# Designing a minibinder for Acrasis kona HscB

The target is the mitochondrial iron-sulfur cluster co-chaperone protein HscB from Acrasis kona.

Target sequence: MNRTIFRVCVMSPLRAHKKLSRSYSSICWNCEHNTTSLFCKSCNKVQPPTNKDNYFEALNVPAVYNVDVDQLEHEFKDLQKKLHPDKFTGASEEEQRYSAQQSSLVNNAYQTLKDPQLRATYMLENILHADVENLQLSKEFLMDMMELMEEIETDRSLTEDDFRRRKEQISQHKQHIFKNLSESFKSNNIADARYHVAELNYLSRIDNLINEKLPYCCIDYKTK

Starting binder sequence: RRSRRRRRRDRRLELLRILLRRAMRDRDRDDIRFVRDFLELLMEDGDDVEIVEKFLRILRRLRS

All structures and outcomes here are computed, so experiments could tell a different story.

## Round 1: Leu15Arg + Asp37Phe + Phe38Val

What happens when the starting binder takes one mutation in its first helix and two in its second?

Result: It becomes a far poorer predicted binder, and the starting design stays. Binder Leu15 and Phe38 originally share the target's Met146 and Met149, while binder Asp37 rests against target Leu142. The variant cannot be placed reliably on the target. Adding a charge and shrinking an aromatic side chain beside these oily methionines could both hurt, but the mutations cannot be separated.

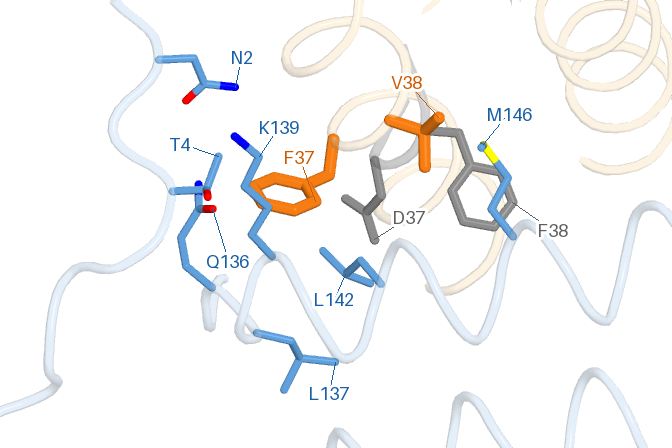
Asp37Phe and Phe38Val with target residues including Lys139, Leu142 and Met146, showing old side chains in gray, new ones in orange and target residues in blue. Throughout, dashed lines are the polar contacts of just the one model drawn; some don't hold up in repeat predictions, and the text doesn't count them.

## Round 2: Arg36Asn + Glu44Asp

How does the starting design respond to two shorter side chains in its second helix?

Result: This too is a much poorer predicted binder and is set aside. Binder Arg36 has no lasting contact with the target, while Glu44 forms a salt bridge with target Lys139. Aspartate keeps the charge with less reach, but the variant has no dependable docking position, and the old contacts do not explain so large a loss.

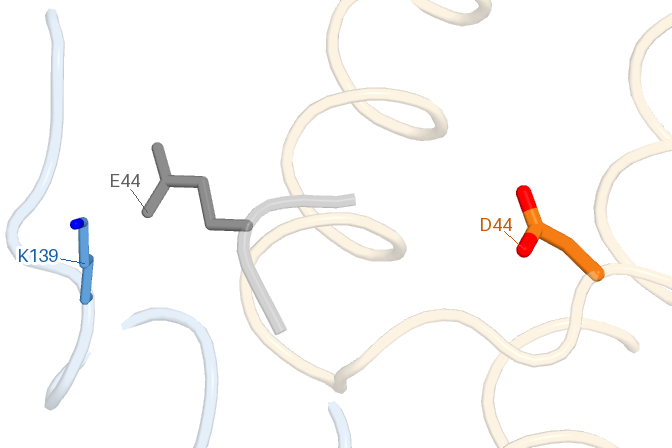
Glu44Asp beside target Lys139, with the variant overlaid on the earlier design's pose.

## Round 3: Glu14Phe + Asp30Gln

What comes of replacing an acidic residue in each of the first two helices?

Result: Predicted binding is about the same, so the starting design remains. Binder Phe14 still touches target Thr154 but lacks the glutamate's salt bridge to Arg156. Binder Gln30 reaches target Asn201, where the aspartate had no regular partner, and binder Arg33 gains hydrogen bonds to the target backbone at Val132 and Leu135. The gains and the loss may cancel, or each may matter little.

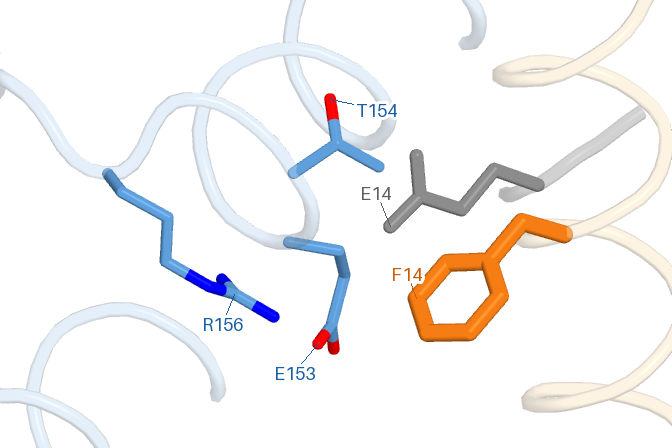
Glu14Phe with target Glu153, Thr154 and Arg156.

## Round 4: Phe38Leu + Leu41Glu

How do a leucine and a glutamate fare a turn apart in the second helix?

Result: They make a poorer predicted binder, and neither is kept. Binder Leu38 holds target Met146 and Met149 but misses Met145 and Tyr202, which the phenylalanine reached. Binder Glu41 loses target Met143 and puts a charge against Leu142. The salt bridge to target Lys139 passes from binder Glu44 to Asp45. Thinner hydrophobic packing is the likely cost.

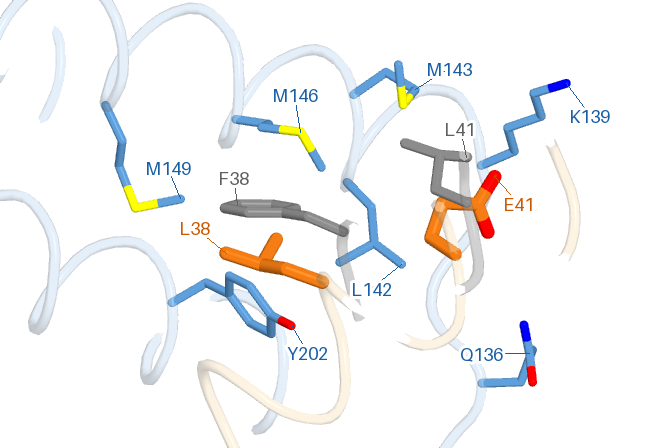
Phe38Leu and Leu41Glu with target residues including Lys139, Leu142, Met143, Met146, Met149 and Tyr202.

## Round 5: Arg33Ser + Phe38Pro

What do a serine and a proline do in the second helix?

Result: The variant is a poorer predicted binder and is dropped. Binder Ser33 loses the arginine's salt bridge to target Glu133, and Pro38 retains only target Met146. Proline also lacks the backbone NH that a helix uses for hydrogen bonding. Binder Leu19 and Phe34 find new contacts, apparently too little to compensate, while binder Arg22 and Glu44 lose salt bridges to target Glu153 and Lys139.

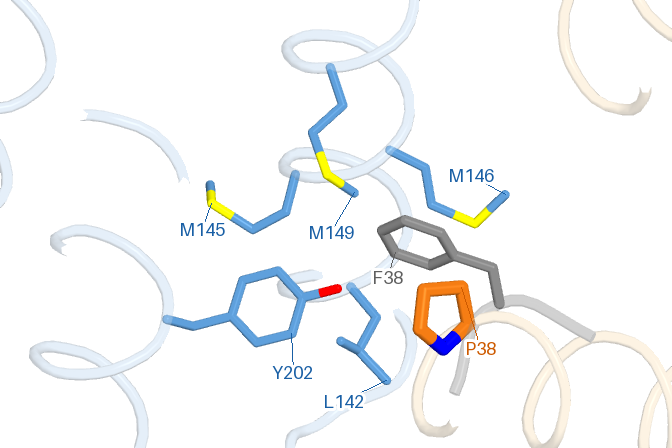
Phe38Pro with target Leu142, Met145, Met146, Met149 and Tyr202.

## Round 6: Arg9Gln + Leu42Gln

What follows from placing a glutamine in each of the first two helices?

Result: The pair gives a better predicted binder, which becomes the best design so far, and both mutations carry forward. Binder position 9 has no consistent target contact before or after, and Gln42 only grazes target Met146, against which the leucine packed. These contacts do not explain the gain. Removing a charge from the arginine-rich first helix might help, but neither mutation is tested alone.

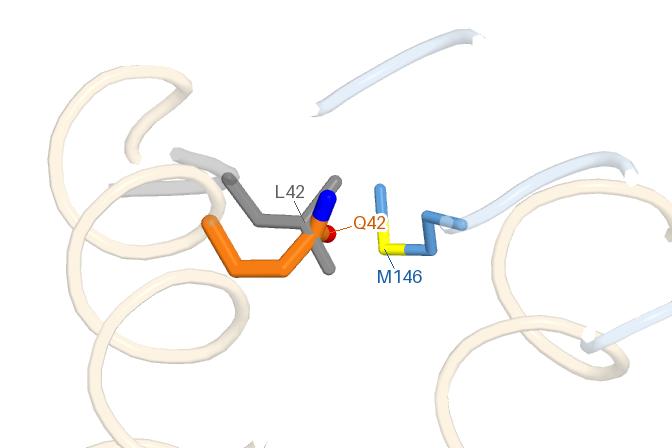
Leu42Gln beside target Met146.

## Round 7: Ile18Gln + Phe38Met

How does this updated design take a glutamine in the first helix and a methionine in the second?

Result: A far poorer predicted binder emerges, so the round 6 design stands. Binder Gln18 gives up the isoleucine's contact with target Glu153. Binder Met38 touches target Leu142, Met146 and Tyr202 but no longer Met145 or Met149, and contacts shift along the binder's first helix. A flexible chain may fill this site less well than a flat ring, though the loss of Ile18 could matter as much.

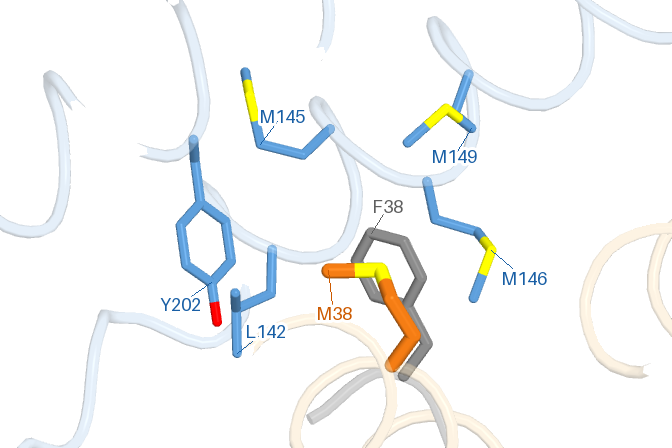
Phe38Met with target Leu142, Met145, Met146, Met149 and Tyr202.

## Round 8: Glu14His + Arg22Asn

What is the effect of exchanging two charged residues in the first helix?

Result: The design is a poorer predicted binder, and both mutations are discarded. Binder His14 only brushes target Thr154. Binder Asn22 escapes the arginine's close approach to positively charged target Arg205 but forfeits its salt bridge to Glu153. Binder Ile18 also loses target Glu153, and binder Leu15 loses target Met146. Since position 14 accepted phenylalanine earlier, the missing arginine is the likelier cause.

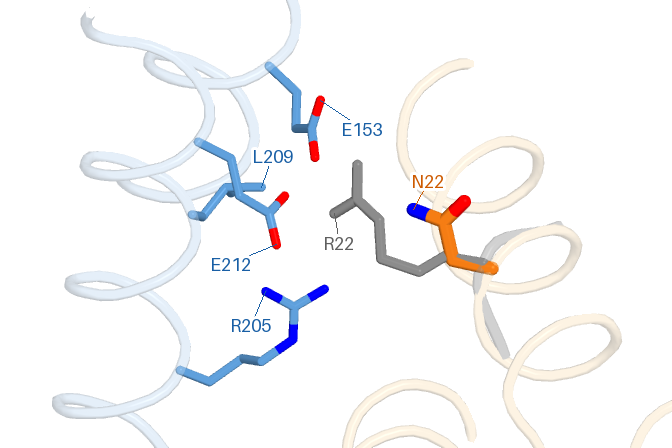
Arg22Asn with target Glu153, Arg205, Leu209 and Glu212.

## Round 9: Asp31Arg + Phe34Arg

What happens with two more arginines early in the second helix?

Result: They yield a much poorer predicted binder and are not retained. Beforehand, binder Asp31 pairs with target Arg205, and Phe34 lies against target Asn201, Tyr202 and Arg205. Afterward, no reliable bound arrangement is found. Both new positive charges would face Arg205, making repulsion a reasonable explanation, along with the loss of a hydrophobic side chain.

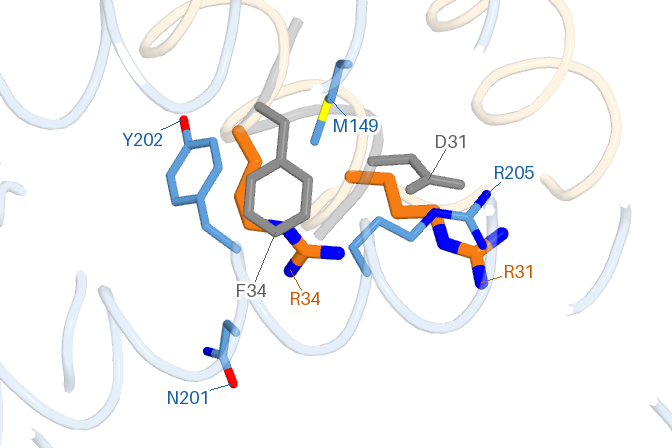
Asp31Arg and Phe34Arg overlaid on the earlier design's pose, with target Met149, Asn201, Tyr202 and Arg205.

## Round 10: Asp31Leu + Glu44Tyr

How does the design fare when two acidic residues in the second helix become uncharged?

Result: It is neither a better nor a poorer predicted binder, and the round 6 design stays. Binder Leu31 skims target Arg205 and Leu209 in place of a salt bridge to Arg205, and Tyr44 loses the bridge to target Lys139. Binder Asp28 now pairs with target Arg205, while binder Arg12 and Arg22 pair with target Glu150 and Glu212. Such surface charge pairs seem replaceable, so losing the Lys139 bridge is unlikely to account for round 2 by itself.

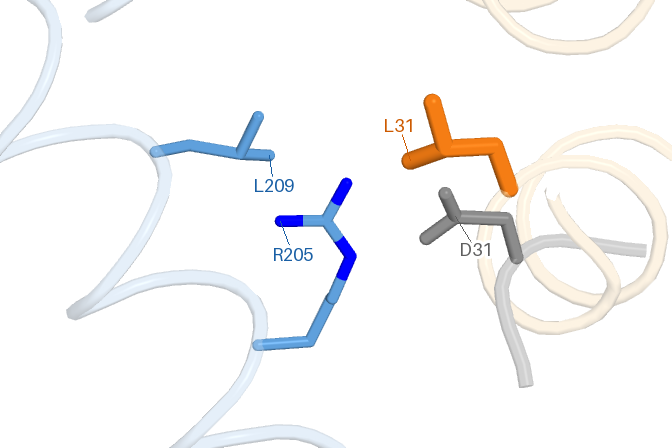
Asp31Leu with target Arg205 and Leu209.

## Round 11: Arg11Asn + Arg12Trp

What comes of replacing two neighboring arginines in the first helix?

Result: The outcome is a far poorer predicted binder, and neither mutation stays. Binder Asn11 makes a hydrogen bond to target Glu150 where the arginine made a salt bridge. Binder Trp12 lies on target Met146 as its predecessor did, while binder Phe38 loses target Met145. The lost charges or the bulky ring may be responsible, though the contact changes look modest for such a drop.

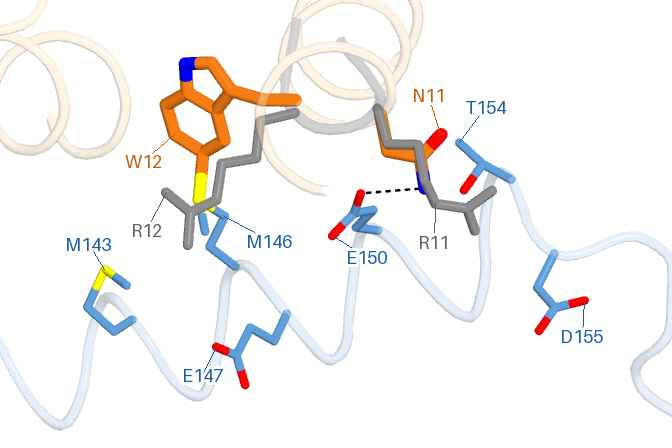
Arg11Asn and Arg12Trp with target residues including Met146, Glu147 and Glu150.

## Round 12: Arg12His + Phe34Ile

What do a histidine in the first helix and an isoleucine in the second change?

Result: Predicted binding hardly moves, leaving the round 6 design in place. Binder His12 keeps the contact with target Met146, which binder Leu16 now also reaches. Binder Ile34 holds target Tyr202 and Arg205 and trades Asn201 for Met149. Position 34 appears to manage with a hydrophobic side chain that is not aromatic.

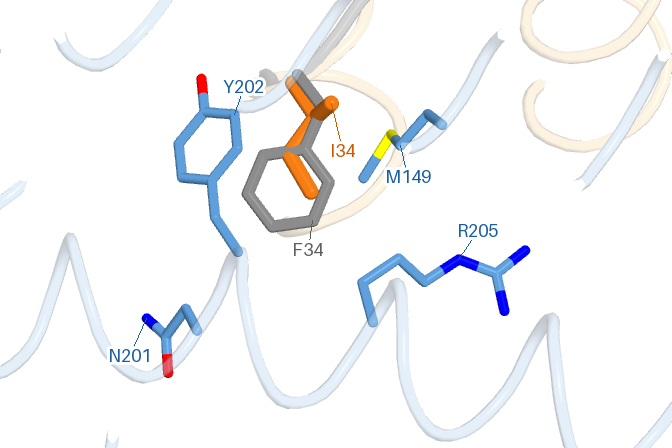
Phe34Ile with target Met149, Asn201, Tyr202 and Arg205.

## Round 13: Asp30Met + Phe34Ile + Asp45Glu

How does that isoleucine fare alongside two other mutations in the second helix?

Result: This is a better predicted binder, and all three mutations enter the best design so far. Unlike the aspartate, binder Met30 packs against the target, at Asn201, Tyr202 and Arg205. Binder Ile34 keeps the last two, and position 45 still has no stable partner. Binder Arg22 gains target Leu209, while binder Leu15 loses target Met146. Methionine's long nonpolar chain plausibly helps by covering the tyrosine ring and the arginine's stem, though its contribution is not isolated.

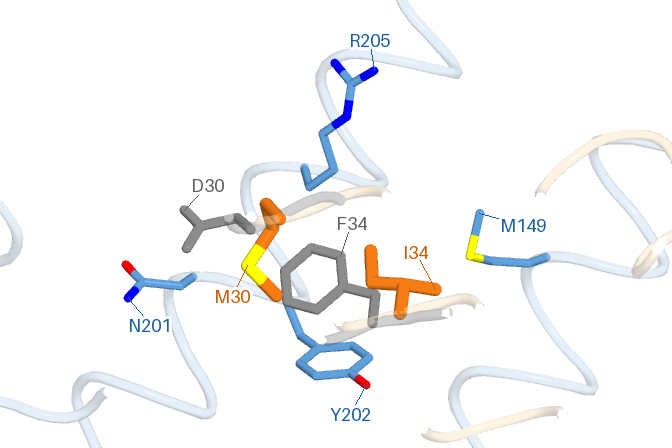
Asp30Met and Phe34Ile with target Met149, Asn201, Tyr202 and Arg205.

## Round 14: Arg12Asn + Ser64Ala

What follows from mutating this design in its first helix and at its last residue?

Result: It is a comparable predicted binder, so the round 13 design is kept. Binder Asn12 still touches target Met146, and position 64 has no regular target contact either way. Binder Leu15 and Leu16 gain target Met146 and binder Ile34 gains target Met149, while binder Glu14 loses its bridge to target Arg156. Position 12 does not seem to need a charge.

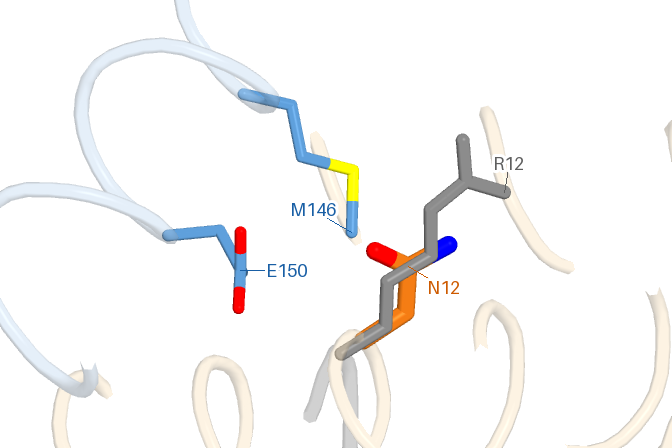
Arg12Asn with target Met146 and Glu150.

## Round 15: Arg12Asn + Glu53Arg

What if the same asparagine comes with a charge reversal in the third helix?

Result: Again predicted binding is essentially level, and nothing carries forward. Binder Asn12, Leu15 and Leu16 meet target Met146, and the bridge from binder Glu14 to target Arg156 is lost, as in the previous round. Binder position 53 makes no lasting target contact with either charge, which may explain its tolerance.

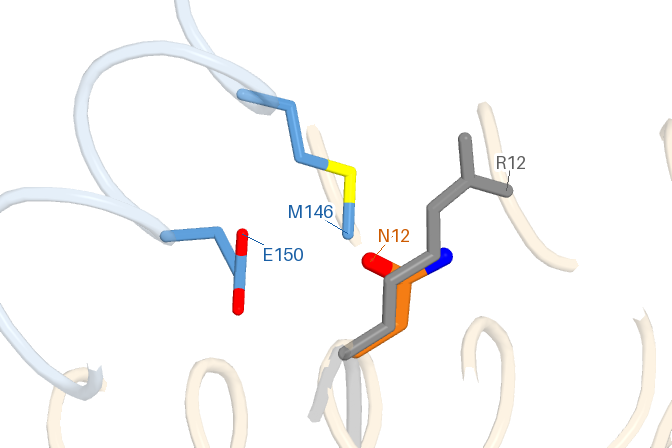
Arg12Asn beside target Met146 and Glu150.

## Round 16: Glu14Thr + Leu19Ile

How do two beta-branched residues fare in the first helix?

Result: The variant is about as good a predicted binder, and the round 13 design holds. Binder Thr14 keeps target Thr154 without the salt bridge to Arg156, and Ile19 touches target Met149 more lightly than the leucine did. Both contacts seem to be of minor importance.

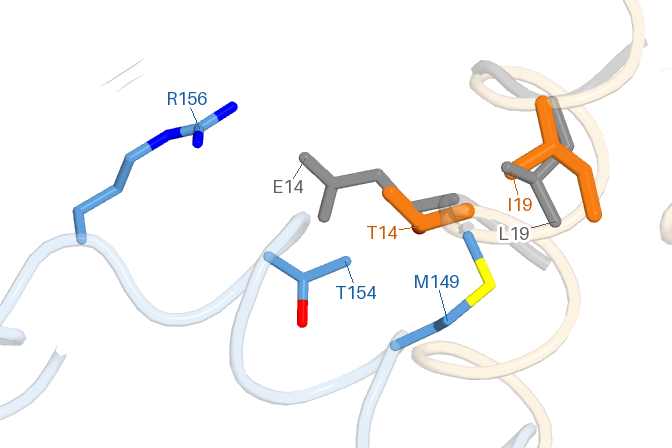
Glu14Thr and Leu19Ile with target Met149, Thr154 and Arg156.

## Round 17: Arg12Asn + Leu39Ser + Gln42Met

What happens when Asn12 is joined by two mutations in the second helix?

Result: Together they make a far poorer predicted binder and are set aside. Binder Arg12 and Gln42 previously touched target Met146, Leu39 had no steady partner on the target, and the variant has no trustworthy bound position. Asn12 was tolerated twice, which points toward the other mutations. Leu39 may support the binder's own fold, but an effect of Met42 cannot be excluded.

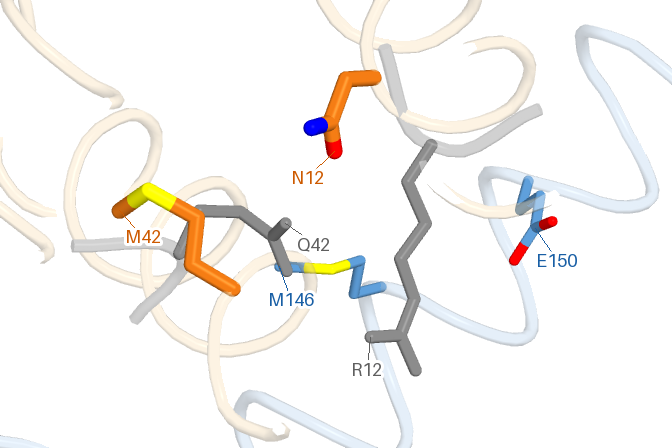
Arg12Asn and Gln42Met overlaid on the earlier design's pose, with target Met146 and Glu150.

## The final design

The best design overall comes from round 13 and carries Arg9Gln + Asp30Met + Phe34Ile + Leu42Gln + Asp45Glu. It is a far better predicted binder than the starting design, and its interface is modelled with confidence.

Final binder sequence: RRSRRRRRQDRRLELLRILLRRAMRDRDRMDIRIVRDFLELQMEEGDDVEIVEKFLRILRRLRS

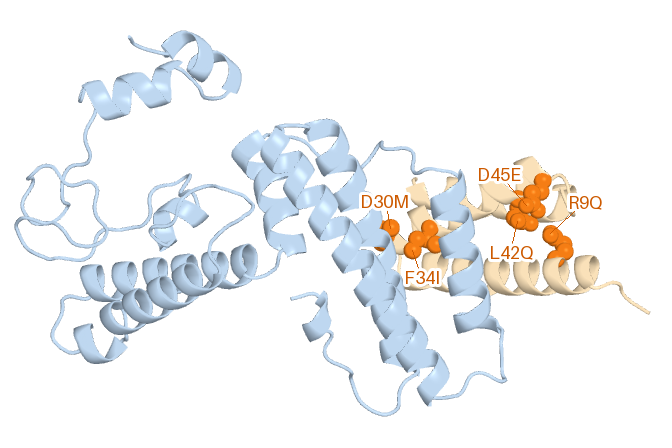
The whole final complex, with the target in pale blue, the binder in pale orange and side chains that differ from the start as orange spheres.

## What does this target want from a binder?

The predictions favor hydrophobic cover over the target's Leu142, Met143, Met145, Met146, Met149 and Tyr202. Binder Phe38 sits at the center, flanked by Leu15 and Leu41. Every variant replacing Phe38 is a poorer predicted binder, although each carries other mutations too. Beside target Tyr202 and Arg205, the favored arrangement is methionine at binder position 30 with isoleucine at 34.

Around this patch, the predictions favor keeping binder Arg11 opposite target Glu150, and binder Ile18 and Arg22 against target Glu153. Binder positions 12 and 14 accept several side chains, and the salt bridges from positions 31 and 44 appear replaceable. Binder Gln9, Gln42 and Glu45 belong to the favored design, though their contacts do not reveal why.

The predictions weigh against new charges in the hydrophobic patch, arginines at binder positions 31 and 34 facing target Arg205, and proline within the second helix. They also suggest caution with tryptophan at binder position 12, and with binder Arg36 and Leu39, which lack steady target contacts yet are replaced in variants with far poorer predicted binding.